The target is a YokE-like PH domain-containing protein from a Chloroflexota bacterium. Its binding site is built mostly from loops and a short stretch of strand, with hydrophobic side chains bordered by polar and charged ones.

Target sequence: MSNFTKKQLGKWELIYDELIFGIKLPLKESNSWFLGDKHGIIAIFNEDEILYVLGTENIGKTINNIIKGINVGDFRKMLAIVEFNLSGNNIESKILKGTLATKIDKKISTFSFSISQAPKQHLKRLSEAFNVVSDSTYGGPTVKSNISIDSLPS

Starting minibinder, 63 residues: MYSKEYQKKKFKNMTKEELRFALKVLKIQNEQNPGKSKEDLKDKLPEFIESGIPIEEVEEIFK

Structure prediction before any mutation:
Amino acid sequence: MSNFTKKQLGKWELIYDELIFGIKLPLKESNSWFLGDKHGIIAIFNEDEILYVLGTENIGKTINNIIKGINVGDFRKMLAIVEFNLSGNNIESKILKGTLATKIDKKISTFSFSISQAPKQHLKRLSEAFNVVSDSTYGGPTVKSNISIDSLPS
Amino acid sequence: MYSKEYQKKKFKNMTKEELRFALKVLKIQNEQNPGKSKEDLKDKLPEFIESGIPIEEVEEIFK
């Protein structure tokens, strides 16, 4: 049973709280210039709704790539699957250009983000755990149980 | 590349909430590269204080 809870985060619960309940800024270029190349964890929100959590070795570059719609990986894929009912093969090529990419970029421009510190060697495992604990809209267990395995990011 | 003058100008236009987020970024930087945070703070300290952020909170970064 994958009922991984907040308490099971142990010492990482403080990082989780800082990330989820901390200050959020709009996902805009005006908010990316000061982020720099630090490693850490990013959470993406639609108002109070937690959409996705990801670890990165470069917070500033990752945020900038999300805003500009380039090389955004699993977040953009899951957004497309959930919000635009995309399925099947070649999702990645469909979401990077054309009218659909413009619609996705417009939706992302309404989102906000927060960050937290995390050890470099734990970025992936902590972000995965945080998606489970929060049951994030694009990364949590609920969305993964509701979509086709062929549509899931690797 | 962002020059020192460019950054100072942008920082002056930030809201209190944006500045508090920037403190969080500096705290993360201090944990990963301690000397860098102190240098960056020197140029930005007036904007934090003018915005009403307590100097004690700003200094917490270096603990």

Binder helix 1 gathers around target Trp33, while helix 2 runs across target Leu25, Phe34 and Ile115 toward Lys38 and His39. Every structure and binding effect here is a computed estimate, and none is measured. Each variant substitutes binder residues in the reference, the best design so far.

## Variant 1: Y2E, Q7V, F21M

Binder Tyr2 and Gln7 rest against target Trp33, and binder Phe21 lies among target Ile23, Leu25, Phe34 and strand residues Phe113 to Ile115. Together, the substitutions seem to matter little for predicted binding, so the starting design remains the reference.

Positions 2 and 7 let go of Trp33, while Met21 keeps most of the ring's partners and binder Glu18 settles against target Leu25. Methionine may be a workable hydrophobic stand-in here.

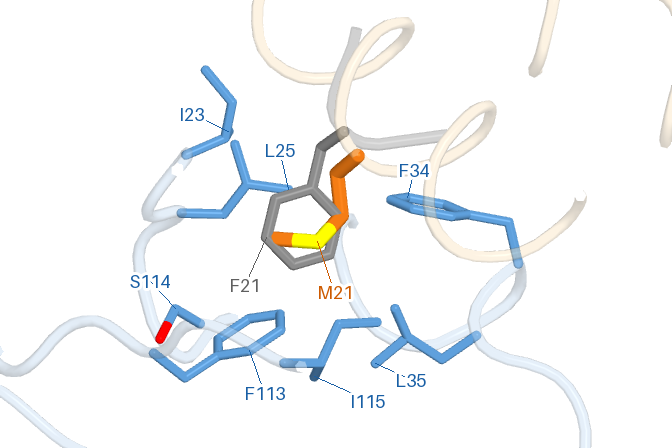
F21M is shown with the old side chain gray, the new one orange and target residues, including Leu25, Phe34 and Phe113, blue. These views use one predicted model apiece and draw its polar contacts as dashes; the description keeps to bonds found in a majority of the models.

## Variant 2: V25E, I28T

On helix 2, Val25 touches target Phe34, Leu35 and Lys38, and Ile28 touches target Lys38 and Ile115 to Gln117. The pair leaves the design a weaker predicted binder and is dropped.

No reliable pose emerges. Polar groups probably suit this largely hydrophobic surface poorly, though the two effects cannot be separated.

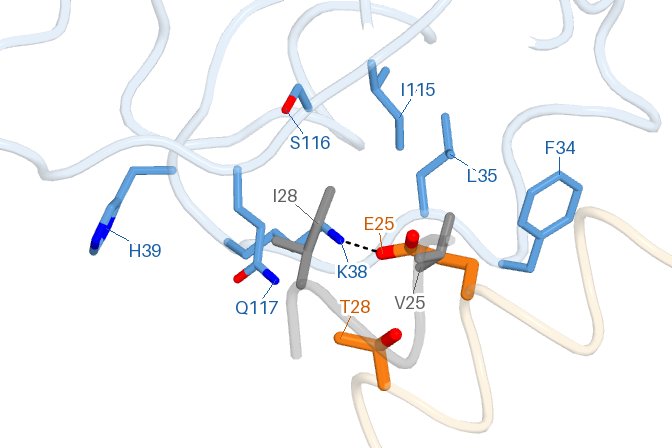
V25E and I28T are shown near target Phe34, Leu35, Lys38 and Ile115.

## Variant 3: F11M, Q32E

Phe11 in helix 1 leans on target Trp33, and Gln32 in helix 2 hydrogen-bonds to the backbone and side chain of target His39. The computed verdict is greatly reduced binding, and the reference stands.

The binder cannot be placed with confidence. Glutamate lacks glutamine's hydrogen-bond donor and methionine lacks an aromatic face, so either loss could be responsible.

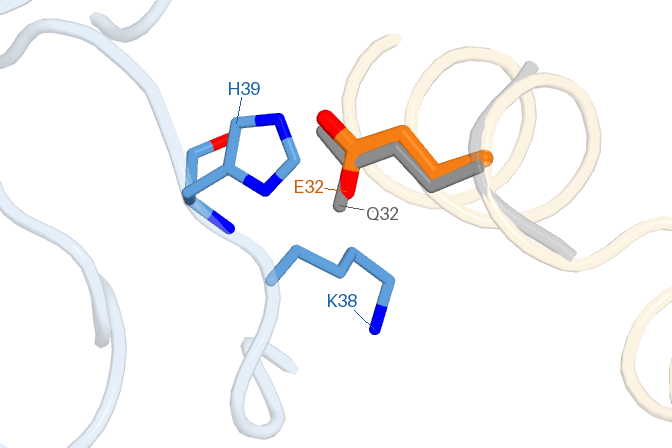
Q32E, laid onto the earlier design's pose, is shown with target Lys38 and His39.

## Variant 4: E18D

Binder Glu18, in helix 2, only grazes target Leu25 and Asn31. Shortening it pushes predicted binding sharply downward, and the variant is set aside.

Its pose is uncertain, and such faint original contacts do not explain so large a fall.

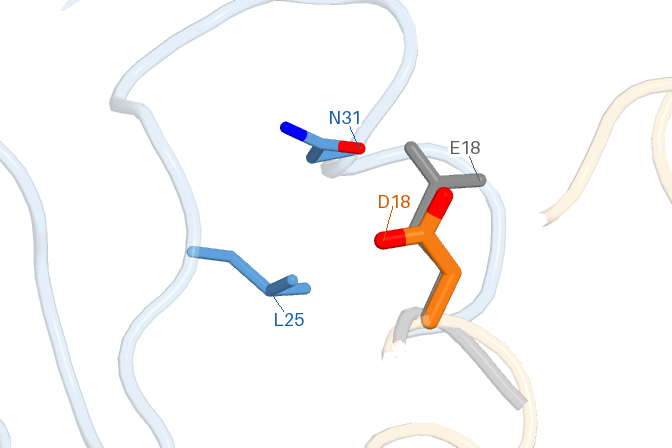
E18D is shown beside target Leu25 and Asn31.

## Variant 5: V25S, Q29M

Binder Val25 sits against target Phe34, Leu35 and Lys38, and Gln29, a helical turn along, hydrogen-bonds to that lysine. Modelled affinity decreases relative to the reference, so neither substitution is kept.

There is no dependable pose to inspect. Serine gives up hydrophobic surface and methionine cannot replace the amide's hydrogen bonding, and both are plausible costs.

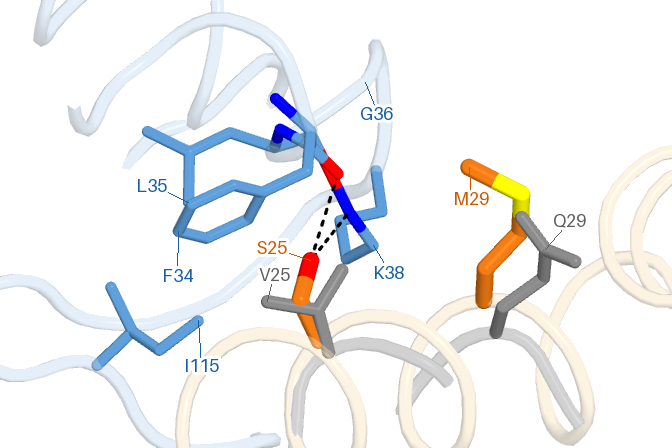
V25S and Q29M are shown with target Phe34, Leu35, Gly36 and Lys38.

## Variant 6: E18D, E31D, N33D

On helix 2, Glu18 brushes target Leu25 and Asn31, and Glu31 brushes target Gln117. Asn33, in the binder's following loop, has no steady partner. Introducing the three aspartates is predicted to raise binding, and this becomes the reference.

Binder Asp33 forms a salt bridge with target Lys38, which loses touch with binder Ile28. Asp18 rests on target Leu25, and Asp31 changes little. The bridge is the likeliest benefit, although it is not tested alone. E18D, harmful by itself, is carried forward too, so its effect appears to depend on its company.

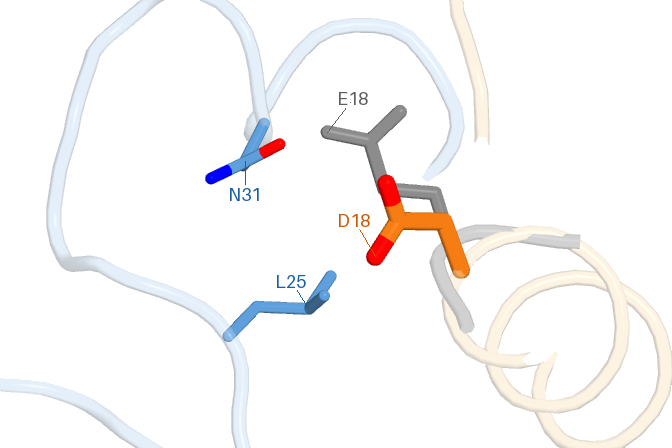
E18D is shown with target Leu25 and Asn31.

## Variant 7: K36E

Lys36, in the binder loop after helix 2, makes no lasting target contact. Reversing its charge seems not to matter for predicted binding, and the reference stays.

Glu36 does form a salt bridge with target Lys38. That lysine already has binder Asp33, so another acidic partner may add little.

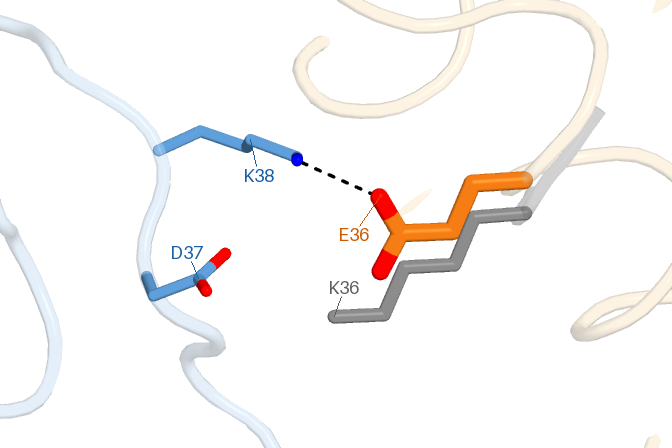
K36E is shown near target Asp37 and Lys38.

## Variant 8: K10Q, A22V, L41R

Lys10 in helix 1 touches target Trp33, Ala22 in helix 2 touches target Phe34, and Leu41 in helix 3 has no steady partner. The substitutions leave a stronger predicted binder, and all are carried forward.

Gln10 and Val22 keep those partners, and Arg41 gains none. Binder Gln29 adds hydrogen bonds to the backbone of target Phe34 and Leu35, while binder Lys24 and Ile28 lose their packing against target Ile115. Valine may fill the space beside Phe34 better, but the credit belongs to the group.

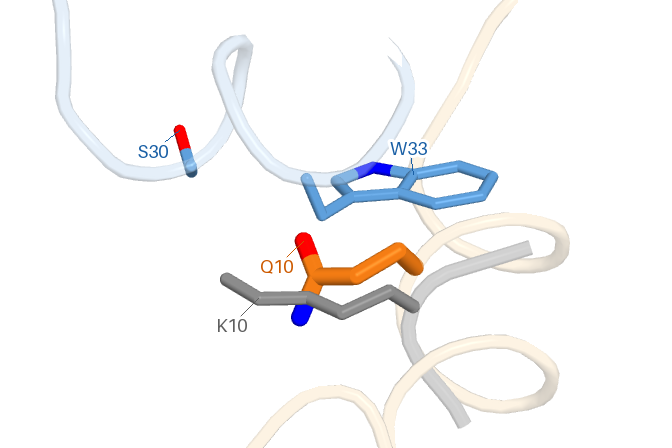
K10Q is shown beside target Ser30 and Trp33.

## Variant 9: Y6F, Q7M, D40Y

Tyr6 and Gln7 in helix 1 both touch target Trp33, while Asp40 in helix 3 has no regular contact. The verdict is essentially unchanged predicted binding, and the reference is retained.

Phe6 and Met7 still meet the tryptophan, and Tyr40 finds no partner. Similar packing probably accounts for the similar result.

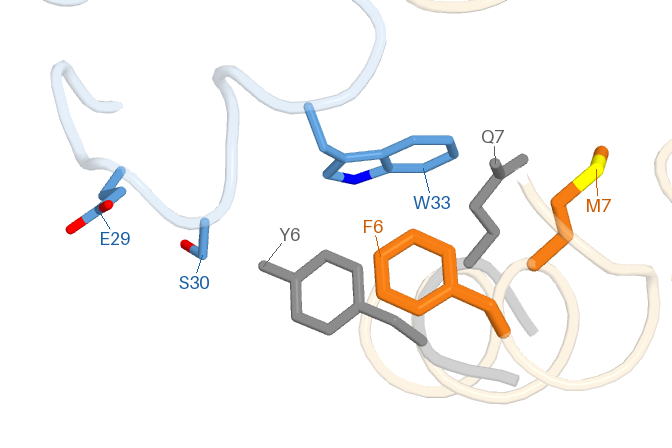
Y6F and Q7M are shown with target Glu29, Ser30 and Trp33.

## Variant 10: Q7Y, V22F, V25L

Binder Gln7 meets target Trp33. Both binder valines meet target Phe34, and Val25 also reaches target Leu35. Enlarging all three pushes computed binding far downward, and the variant is discarded.

No trustworthy pose results. Extra bulk at positions 22 and 25 might hold helix 2 off the target, though Tyr7 could also contribute.

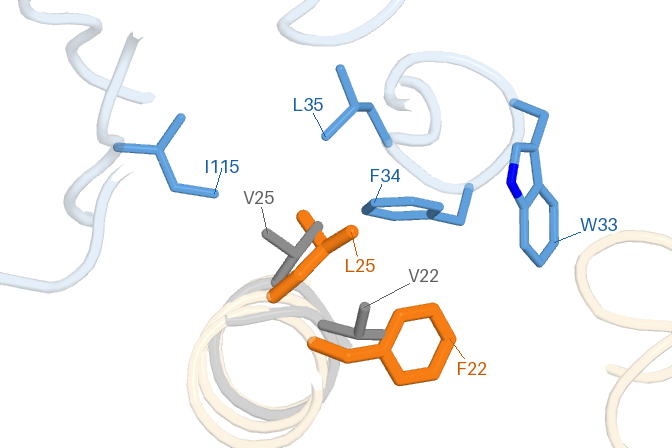
V25L and V22F are shown among target Trp33, Phe34, Leu35 and Ile115.

## Variant 11: D40Y, F48L

Neither Asp40 nor Phe48, both in helix 3, steadily contacts the target. Predicted affinity increases over the reference, and both substitutions are kept.

Tyr40 only skims target Lys38, and Leu48 stays out of the interface. Binder Lys24 and Ile28 regain their packing against target Ile115, and binder Lys44 reaches target Phe34, while Gln29 loses its bonds to the target backbone. This suggests an indirect effect on how the helices sit.

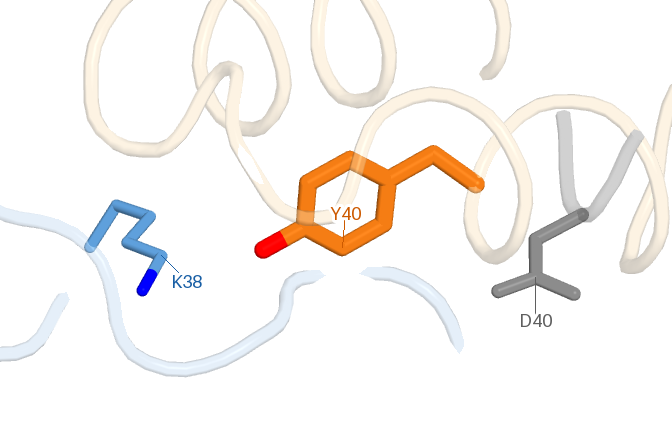
D40Y is shown near target Lys38, with the old binder laid onto the new pose.

## Variant 12: Q10E, E47A

Binder Gln10 lies against target Trp33, and Glu47 in helix 3 has no stable target partner. Introducing this pair is expected to raise binding, making it the reference.

Glu10 keeps the tryptophan contact, and Ala47 makes none. Binder Met14 loses target Trp33, and binder Lys44 loses target Phe34. These contacts do not explain the gain.

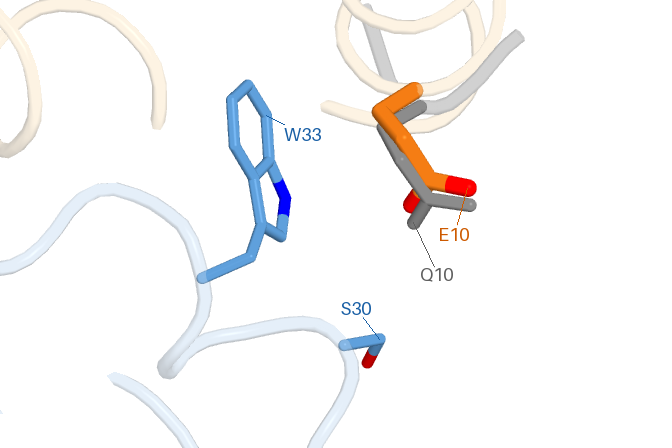
Q10E is shown beside target Ser30 and Trp33.

## Variant 13: V25A

Binder Val25 rests on target Phe34 and Leu35. Trimming it to alanine seems to help predicted binding, and the substitution is adopted.

Ala25 keeps both partners. Binder Phe21 now reaches target Lys24, Ile28 reaches target Ser116, and Gln29 again bonds to the backbone of target Phe34. A small nonpolar residue probably lets helix 2 settle closer. This reading also fits the losses in variants carrying polar glutamate or serine, or bulkier leucine, at this position.

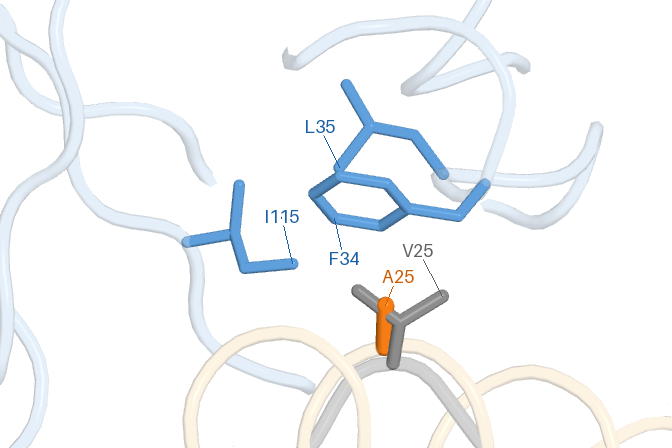
V25A is shown with target Phe34, Leu35 and Ile115.

## Variant 14: K36E

Binder loop residue Lys36 still has no steady partner. In this background, the substitution leaves a much weaker predicted binder and is rejected.

Glu36 bridges to target Lys38 as before, but now also lies near target Asp37. Binder Met14 loses target Leu25, while Gln29 gains a bond to the backbone of target Leu35. Repulsion from Asp37, not seen in variant 7, may explain why a once neutral change is now costly.

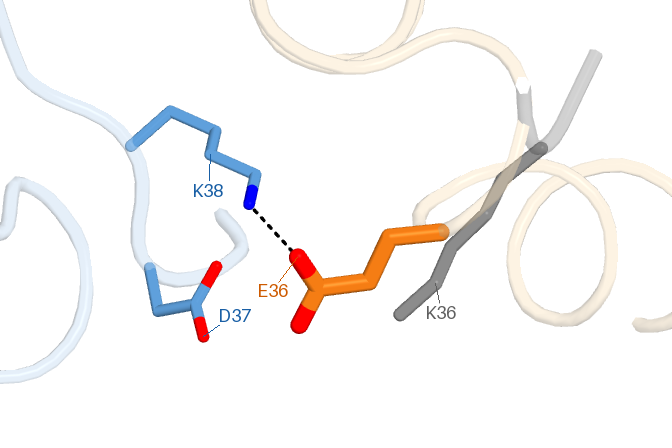
K36E is shown with target Asp37 and Lys38.

## Variant 15: Y6F, K36E, K44M

Tyr6 in helix 1 and Lys44 in helix 3 touch target Trp33, while binder Lys36 has no regular contact. The modelled verdict is greatly reduced binding, and the reference holds.

Phe6 keeps its contact, and Met44 spans target Trp33 and Phe34. Glu36 again sits by target Asp37 and Lys38, with the same shifts at binder Met14 and Gln29. K36E could be enough to account for the loss.

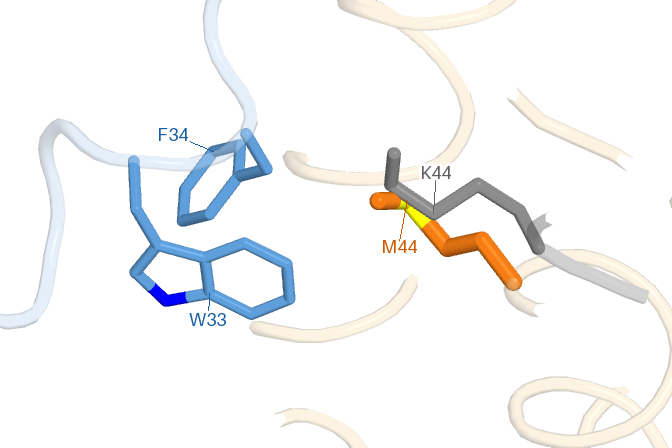
K44M is shown beside target Trp33 and Phe34.

## Variant 16: Y6F, K12S, P46E

Binder Tyr6 rests on target Trp33, whereas Lys12 in helix 1 and Pro46 in helix 3 lack steady target contacts. The set pushes predicted binding steeply downward and is not kept.

Phe6 stays on the tryptophan, and Ser12 and Glu46 find no partners. Binder Lys24 loses its packing against target Ile115, while binder Gln29 and Lys44 gain target Leu35 and Phe34, respectively. These modest shifts leave the large drop unexplained.

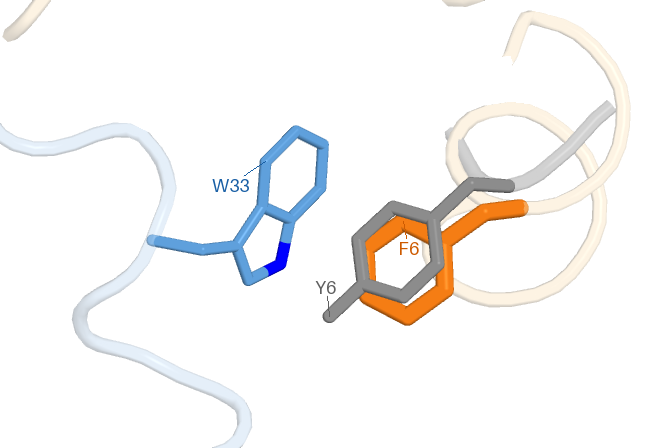
Y6F is shown against target Trp33.

## What this target wants

The best design is variant 13, predicted to bind far better than the start. It carries K10E, E18D, A22V, V25A, E31D, N33D, D40Y, L41R, E47A and F48L.

Its sequence: MYSKEYQKKEFKNMTKEDLRFVLKALKIQNDQDPGKSKEYRKDKLPALIESGIPIEEVEEIFK

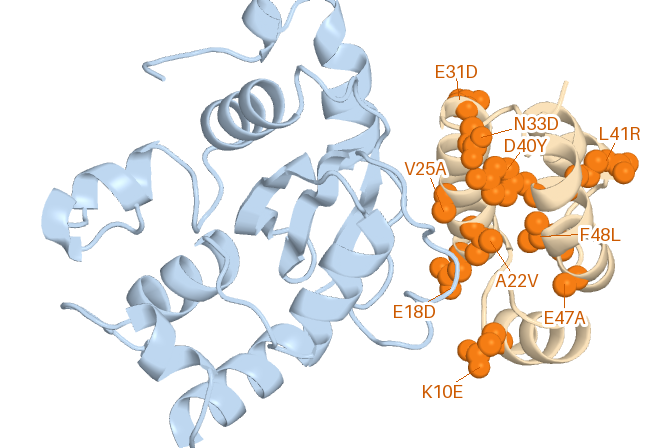
The final complex is shown with the target pale blue, the binder pale orange and side chains that differ from the start as orange spheres.

The predictions favor a hydrophobic face on helix 2. It has a large residue at position 21 among target Ile23, Leu25, Phe34 and Phe113, valine at 22 against Phe34, and isoleucine at 28 against Ile115. Alanine at 25 is the only improvement isolated by a single substitution. Nearby, binder Tyr2, Tyr6 and Phe11 help enclose target Trp33, where some variation is tolerated.

Around this core, the favored design matches the target's polar groups. Binder Lys24 pairs with target Glu18, Asp33 pairs with target Lys38, Gln29 bonds to the backbone of target Phe34, and Gln32 bonds to target His39 and Gln117.

The predictions argue against an acid at position 36, where it can approach target Asp37. On the weaker evidence of combined substitutions, they also disfavor polar residues at 25 and 28, extra bulk at 22 and 25, and giving up Phe11 and Gln32 together.